Design review of a minibinder against a Halobacteriales DUF7344 protein

The target is a DUF7344 domain-containing protein from Halobacteriales, and the sequence used may represent a single domain of it.

Target sequence: MAALNTSRLTETFEVLVHPHRRYVLYHLACNSGATGTDALAAAIARWNVESGADRTTSIDTIRIALYHSHLPKLADAGFITVDRNSDAVELEDSDTLDSFLGDAASIDECAHLSLSAGADRN

Starting minibinder, 74 residues: SEEEEKEAEKEVLEAVEALIEKAKKLGKKKEWTPLERLAIYLLLKGMAREAAEEAGAEEAEEKGLKRIDEFMAQ

Backbone model:
């Protein structure tokens, strides 16, 4: 009998639908080891400007959203760990995540999901 | 067994419908930006593939993907 967990799939979808949460995961996958919240916010802010996605969101707003919403959601889903003392964010090892994000990167025009963080398009 | 395969297919299609319902909660599809539309489409397809793999129902993958294409075209 198949062991399909629909709730896990729908919860994963909700976590991954936000582009900043996807960008965090791609950034961590390319930069092994811990990365600080400020570095993530700066990378996302640069990506928003370069891609033209959102010019109105400040780096401070991104940092706040990372701290209060995105990182907790990613951690609750089991995709990352956050050490508040060292401000270190690390990617958790997950076959499920690799499957979802790898398929997206290899199939679509995922320049905005790309770890090069440019306006690059496939 | 054939009964197990039909049950697995049913589970995959139900998961696809649940995923589509979550996508609808993001807002009206007509109001999605091109970037949002592309990201949602690709996530739905990737998760339908994962659902079929988890259920061991390879033939259900194609049906799930077709259902997602129909949703996106509506």

The site is mostly helical. It includes a stretch bearing target Leu9, Thr10, Phe13, Glu14, Leu16 and Val17, the loop residue Leu4 ahead of it, and Phe100 and Ile107 farther along the chain. The starting binder meets it with two helices, using Leu19, Lys22, Ala23 and Leu26 from helix 1 and Leu42, Leu43, Leu44 and Met47 from helix 2, among others.

Every verdict on binding, like every structure here, comes from prediction rather than measurement. All swaps are in the binder, and each variant is built on and compared with the baseline, the best design up to that point.

1. Taken alone, the Arg49→His variant may well bind less tightly than the baseline. Arg49, in helix 2, only grazes target Asp103, and with histidine the binder has no reliably predicted position. A shorter, mostly neutral side chain plausibly gives up an attraction to the aspartate. Arg49 stays.

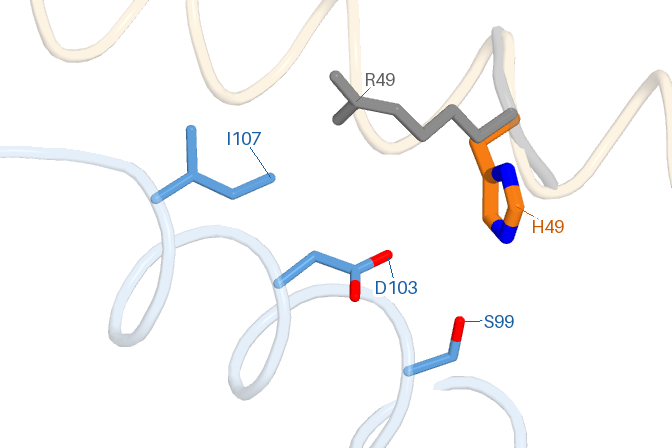
Arg49→His laid onto the earlier design's pose, with the old side chain in gray, the new one in orange, and target Ser99, Asp103 and Ile107 in blue. Throughout, dashed lines are the polar contacts of just the one model drawn; some don't hold up in repeat predictions, and the text doesn't count them.

2. With Leu35→Tyr, binding is expected to increase relative to the baseline. Leu35, in helix 2, has no consistent partner, whereas tyrosine hydrogen-bonds to target Arg22 and Asp108 and rests against Ala111. Its longer reach and hydroxyl tip appear to suit this charged patch. Tyr35 joins the baseline.

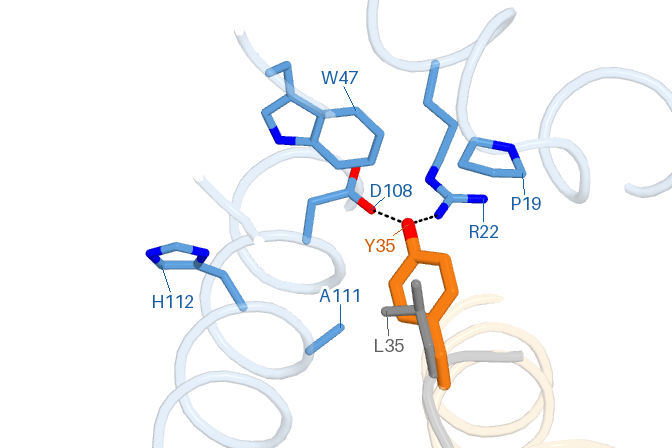
Leu35→Tyr, with target residues including Arg22, Asp108 and Ala111.

3. Grafting Glu11→Ala/Met47→Gly onto the baseline is predicted to loosen its grip greatly. Glu11 in helix 1 lies against target Ala2, and Met47 in helix 2 against target Leu9, Thr12 and Phe100. The variant cannot be placed with confidence, so its contacts are unknown. Lost packing or a less stable helix could be responsible, but this variant cannot assign the loss to either swap. The pair is dropped.

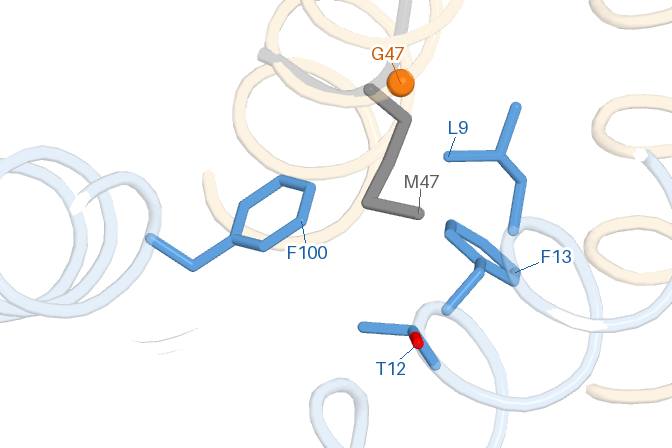
Met47→Gly laid onto the earlier design's pose, beside target Leu9, Thr12, Phe13 and Phe100.

4. Leu38→Asn/Leu43→Met is likely a wash. In helix 2, Leu38 contacts target Cys110 and Ala111, while asparagine only brushes Ile107. Leu43 sits against target Phe13, Leu16, Val17 and Ile107, of which methionine retains Phe13 and Leu16. A flexible hydrophobic chain of similar volume may be an adequate stand-in at 43, and the packing at 38 seems dispensable. Neither swap is kept.

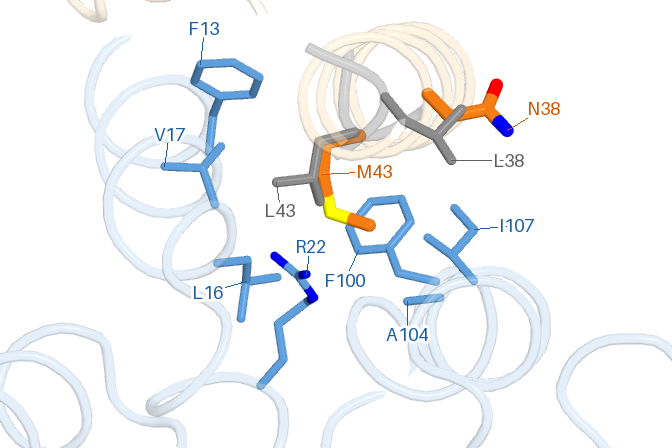
Leu38→Asn/Leu43→Met, with target residues including Phe13, Leu16, Val17 and Ile107.

5. The Ala39→Met/Glu50→Lys variant may well bind more tightly than the baseline, according to the prediction. Both positions are in helix 2. Ala39 scarcely reaches target Arg22 and Ile107, while methionine packs against both and against Ala104. Glu50 contacts target Leu9 and Phe100, and lysine keeps Leu9 but exchanges Phe100 for Thr96. Elsewhere, binder Tyr35 and Leu38 gain target Ile107 and binder Ala55 gains target Leu4, while binder Lys22 loses its packing with target Glu14. Methionine may fill vacant space, and a positive charge may suit nearby target Asp95, but their effects are not separated here. Both are carried forward.

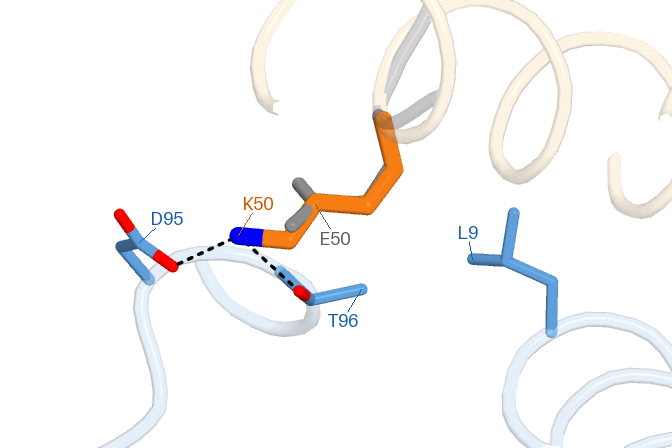
Glu50→Lys, with the old binder laid onto the new pose, beside target Leu9, Asp95 and Thr96.

6. Once Leu43→Ala is introduced, binding is expected to fall sharply relative to the baseline. Leu43 occupies a hydrophobic patch formed by target Phe13, Leu16, Val17 and Phe100, and the alanine variant yields no dependable arrangement of the complex. A methyl group is probably too small to fill this part of the interface. Leu43 stays.

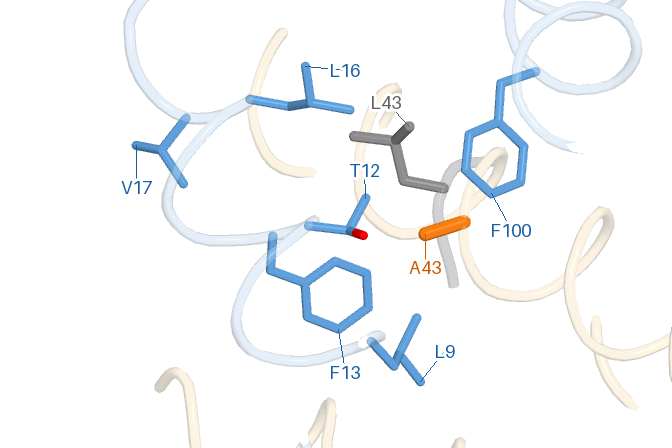
Leu43→Ala, with target residues including Phe13, Leu16, Val17 and Phe100.

7. Putting Leu43→Val/Ala51→Gly into the baseline greatly weakens its predicted grip. The swaps affect the same patch and the contact between Ala51, in helix 2, and target Leu4, and the variant's placement is uncertain. Valine is shorter than leucine and branches closer to the backbone, while glycine removes a methyl group and tends to destabilize helices. Either could contribute, and neither is kept.

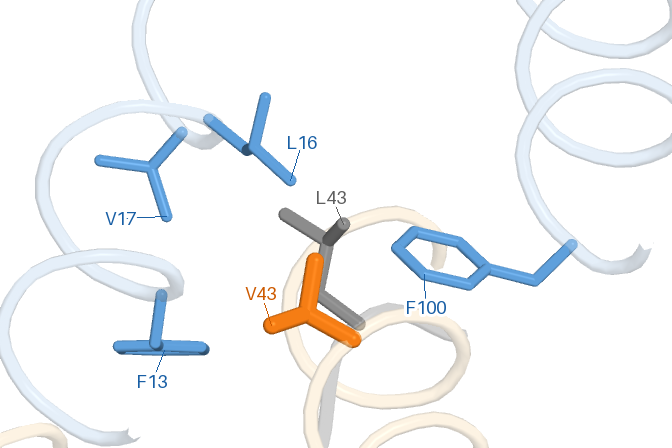
Leu43→Val laid onto the earlier design's pose, beside target Phe13, Leu16, Val17 and Phe100.

8. Met39→Val likely makes little difference. Methionine touches target Arg22, Ala104 and Ile107, and valine holds on to Ile107 alone. This suggests that a modest hydrophobic contact is enough here and that methionine's extra reach adds little. The baseline retains Met39.

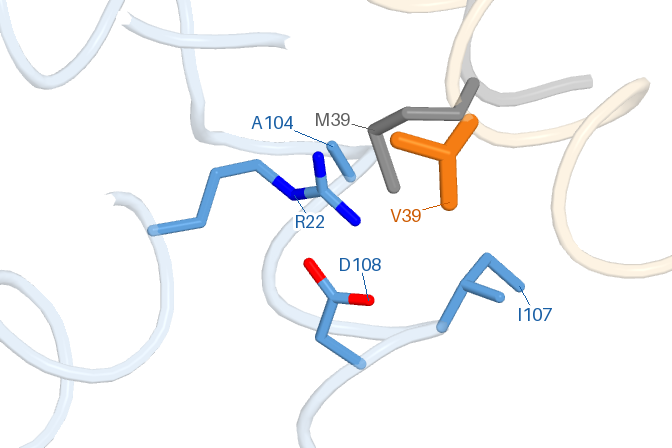
Met39→Val, with target Arg22, Ala104, Ile107 and Asp108.

9. Taken alone, the Gly46→Ala variant is predicted to bind more tightly than the baseline. Gly46, in helix 2, hardly meets target Phe100, whereas alanine sets a methyl group against it. Binder Leu42 also gains Phe100, while binder Met47 loses it and binder Ile40 loses target Phe13. Filling a small gap and steadying the helix are both plausible reasons for the gain. Ala46 joins the baseline.

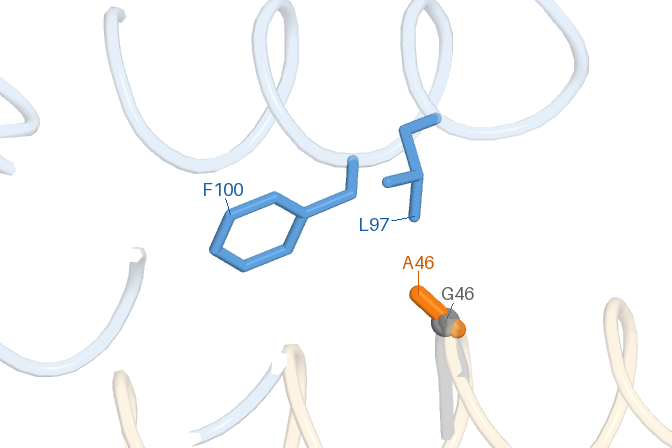
Gly46→Ala, with target Leu97 and Phe100.

10. With Tyr35→Phe, binding is expected to drop far below the baseline. Tyr35 lies against target Ile107 and Asp108 and hydrogen-bonds to the latter, while the variant has no trustworthy bound model. Only the hydroxyl is removed, so its hydrogen bond is the likely reason tyrosine outperforms both phenylalanine and leucine. Tyr35 stays.

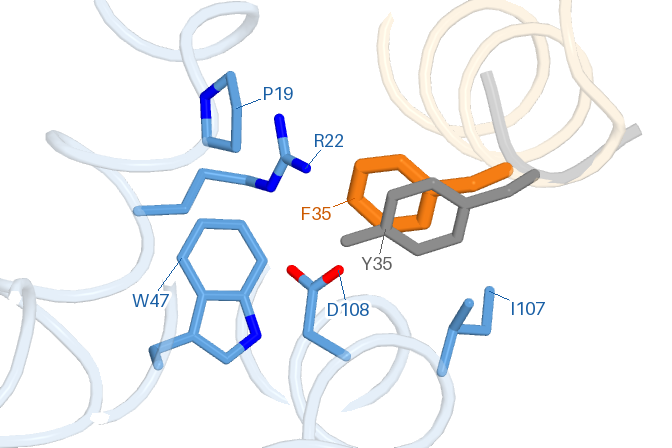
Tyr35→Phe laid onto the earlier design's pose, with target residues including Arg22, Ile107 and Asp108.

11. Grafting Leu43→Phe onto the baseline loosens its modelled grip by a wide margin. Of leucine's target partners, Phe13, Leu16, Val17 and Phe100, phenylalanine keeps only the last. The binder shifts, separating its Tyr35 from target Ile107 and its Met39 from target Arg22 and Ala104. The rigid ring seems too bulky for the space, which, given the alanine result, points to a narrow size range. The swap is dropped.

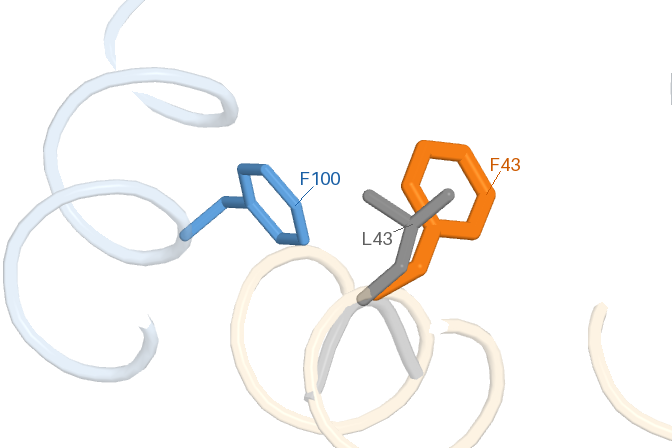
Leu43→Phe, with the old binder laid onto the new pose, beside target Phe100.

12. Met47→Trp is likely a wash. Methionine now contacts target Leu9, Thr12, Phe13 and Leu97. Tryptophan keeps the first three, adds target Leu16 and Phe79, and hydrogen-bonds to Thr12 and the backbone of Leu9. Binder Leu19 gains target Leu9 and binder Leu42 gains target Asp103, while binder Leu26 loses target Phe13. The contacts do not explain why this richer network brings no benefit. The baseline is unchanged.

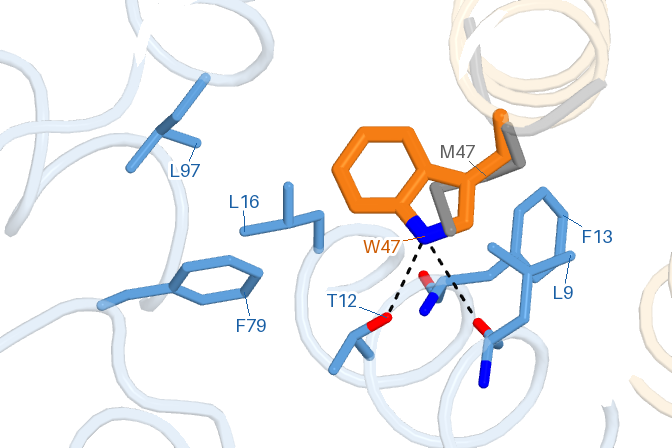
Met47→Trp, with target Leu9, Thr12, Phe13, Leu16, Phe79 and Leu97.

13. Taken alone, the Met47→Gly variant is computed to bind more tightly than the baseline. Glycine gives up methionine's packing and merely skims target Leu9 and Phe100. However, binder Leu19, Tyr35 and Ile40 gain target Leu9, Ala111 and Phe13, respectively, while binder Leu42 loses target Phe100. Removing the side chain may let other residues settle against the target. The same swap is part of the large setback in variant 3, so that loss may reflect Glu11→Ala or the earlier background, which lacks Met39, Ala46 and Lys50. Gly47 is carried forward.

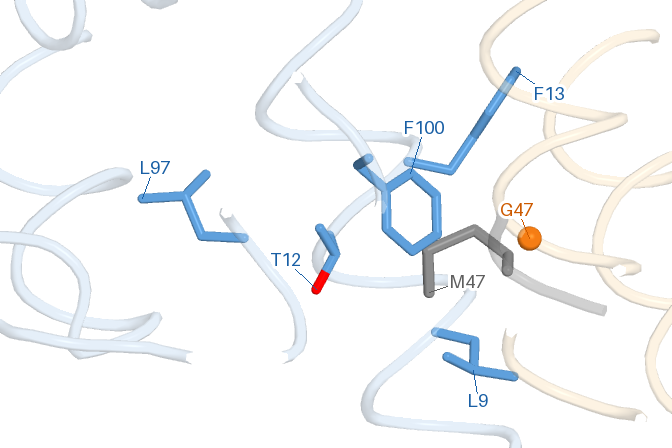
Met47→Gly, with target Leu9, Thr12, Phe13, Leu97 and Phe100.

14. Once Ala18→Ser is introduced, binding is expected to stay level with the baseline. Either residue at this helix 1 position makes only glancing contact with target Thr6 and Thr10. The added hydroxyl apparently finds no useful partner, so Ala18 stays.

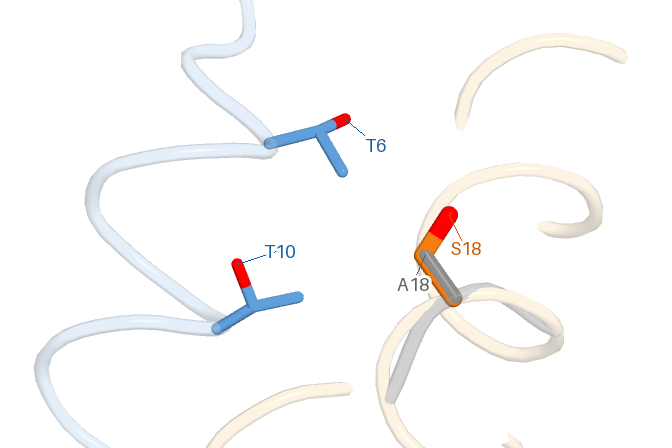
Ala18→Ser, with target Thr6 and Thr10.

15. Adding Val12→Lys to the baseline is predicted to weaken its grip severely. Val12, in helix 1, only just reaches target Leu4, and the lysine variant cannot be positioned reliably. So faint a contact does not explain so large a loss. A long, charged side chain might disturb the binder's own packing or sit poorly beside that leucine. Val12 stays.

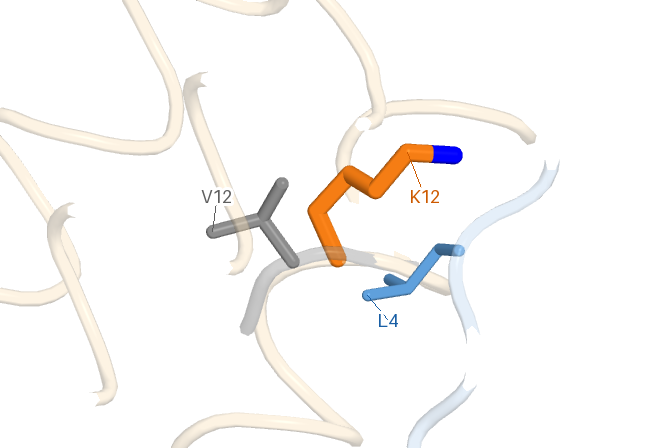
Val12→Lys laid onto the earlier design's pose, beside target Leu4.

16. Ala57→Ser is likely neutral. The position lies in a binder loop, where neither residue has a lasting contact with the target. Binder Ala55 loses its contact with target Leu4, at no evident cost. The swap is not kept.

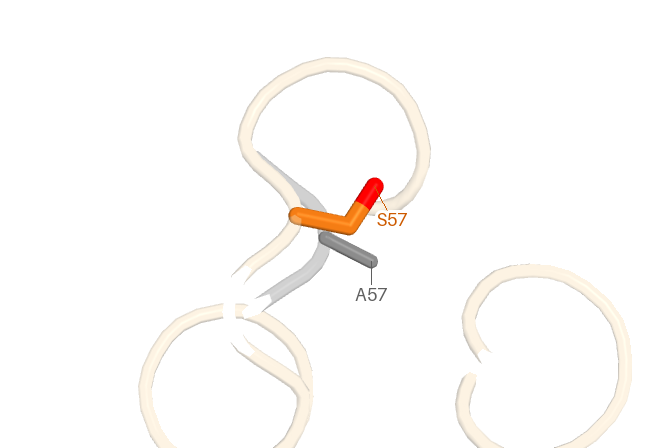
Ala57→Ser, with no target residue near enough to be drawn.

17. Taken alone, the Glu54→Met variant is predicted to bind about as tightly as the baseline. Glu54, in helix 2, rests on target Leu4 and hydrogen-bonds to the backbone of target Asn5. Methionine keeps Leu4 and replaces the hydrogen bond with packing against target Leu9, an exchange that seems to balance out. Glu54 stays.

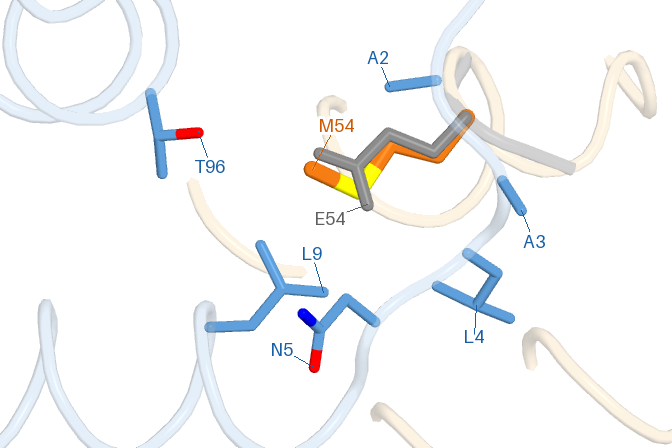
Glu54→Met, with target residues including Leu4, Asn5 and Leu9.

The best design overall is variant 13, which carries Leu35→Tyr/Ala39→Met/Gly46→Ala/Met47→Gly/Glu50→Lys. It is predicted to bind far better than the starting design, and its interface is modelled with confidence.

Final sequence: SEEEEKEAEKEVLEAVEALIEKAKKLGKKKEWTPYERLMIYLLLKAGARKAAEEAGAEEAEEKGLKRIDEFMAQ

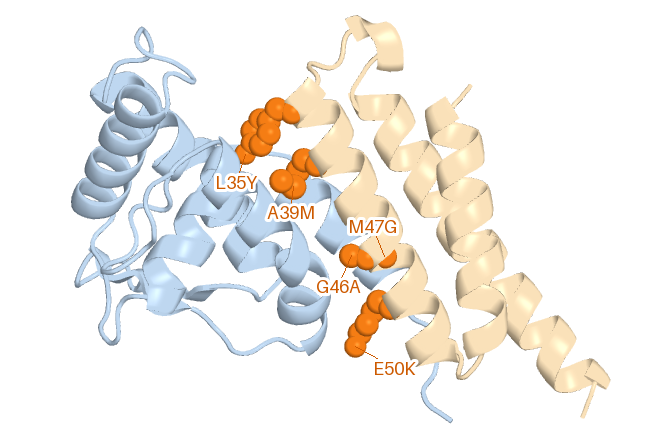
The whole final complex, with the target in pale blue, the binder in pale orange and the side chains that differ from the start as orange spheres.

The predictions favor a binder that surrounds target Phe13 with hydrophobic side chains, here Leu19, Ala23 and Leu26 from helix 1 and Ile40, Leu43 and Leu44 from helix 2. Of these, only position 43 is varied, and it calls for a medium-sized, nonaromatic hydrophobe. Leucine fits and methionine is tolerated within a double swap, while alanine and phenylalanine fare far worse, as does a pair containing valine. Nearby, the favored binder has alanine at 46 against target Phe100, and methionine or valine at 39 against target Ile107. In that setting, glycine at 47 does better than methionine or tryptophan, despite touching less of the target.

Around this core, the predictions favor polar partners for the target's acidic residues. The clearest case is binder Tyr35, whose hydroxyl bonds to target Asp108. In the final model, binder Lys22, Arg49 and Lys50 also form salt bridges with target Glu14, Asp103 and Asp95, respectively, though only Arg49 is tested by itself. Binder positions 18, 38, 54 and 57 appear to tolerate the swaps tried. The changes the predictions argue against are markedly shrinking or enlarging binder Leu43, removing the hydroxyl of Tyr35, replacing Arg49 with histidine and putting lysine at position 12.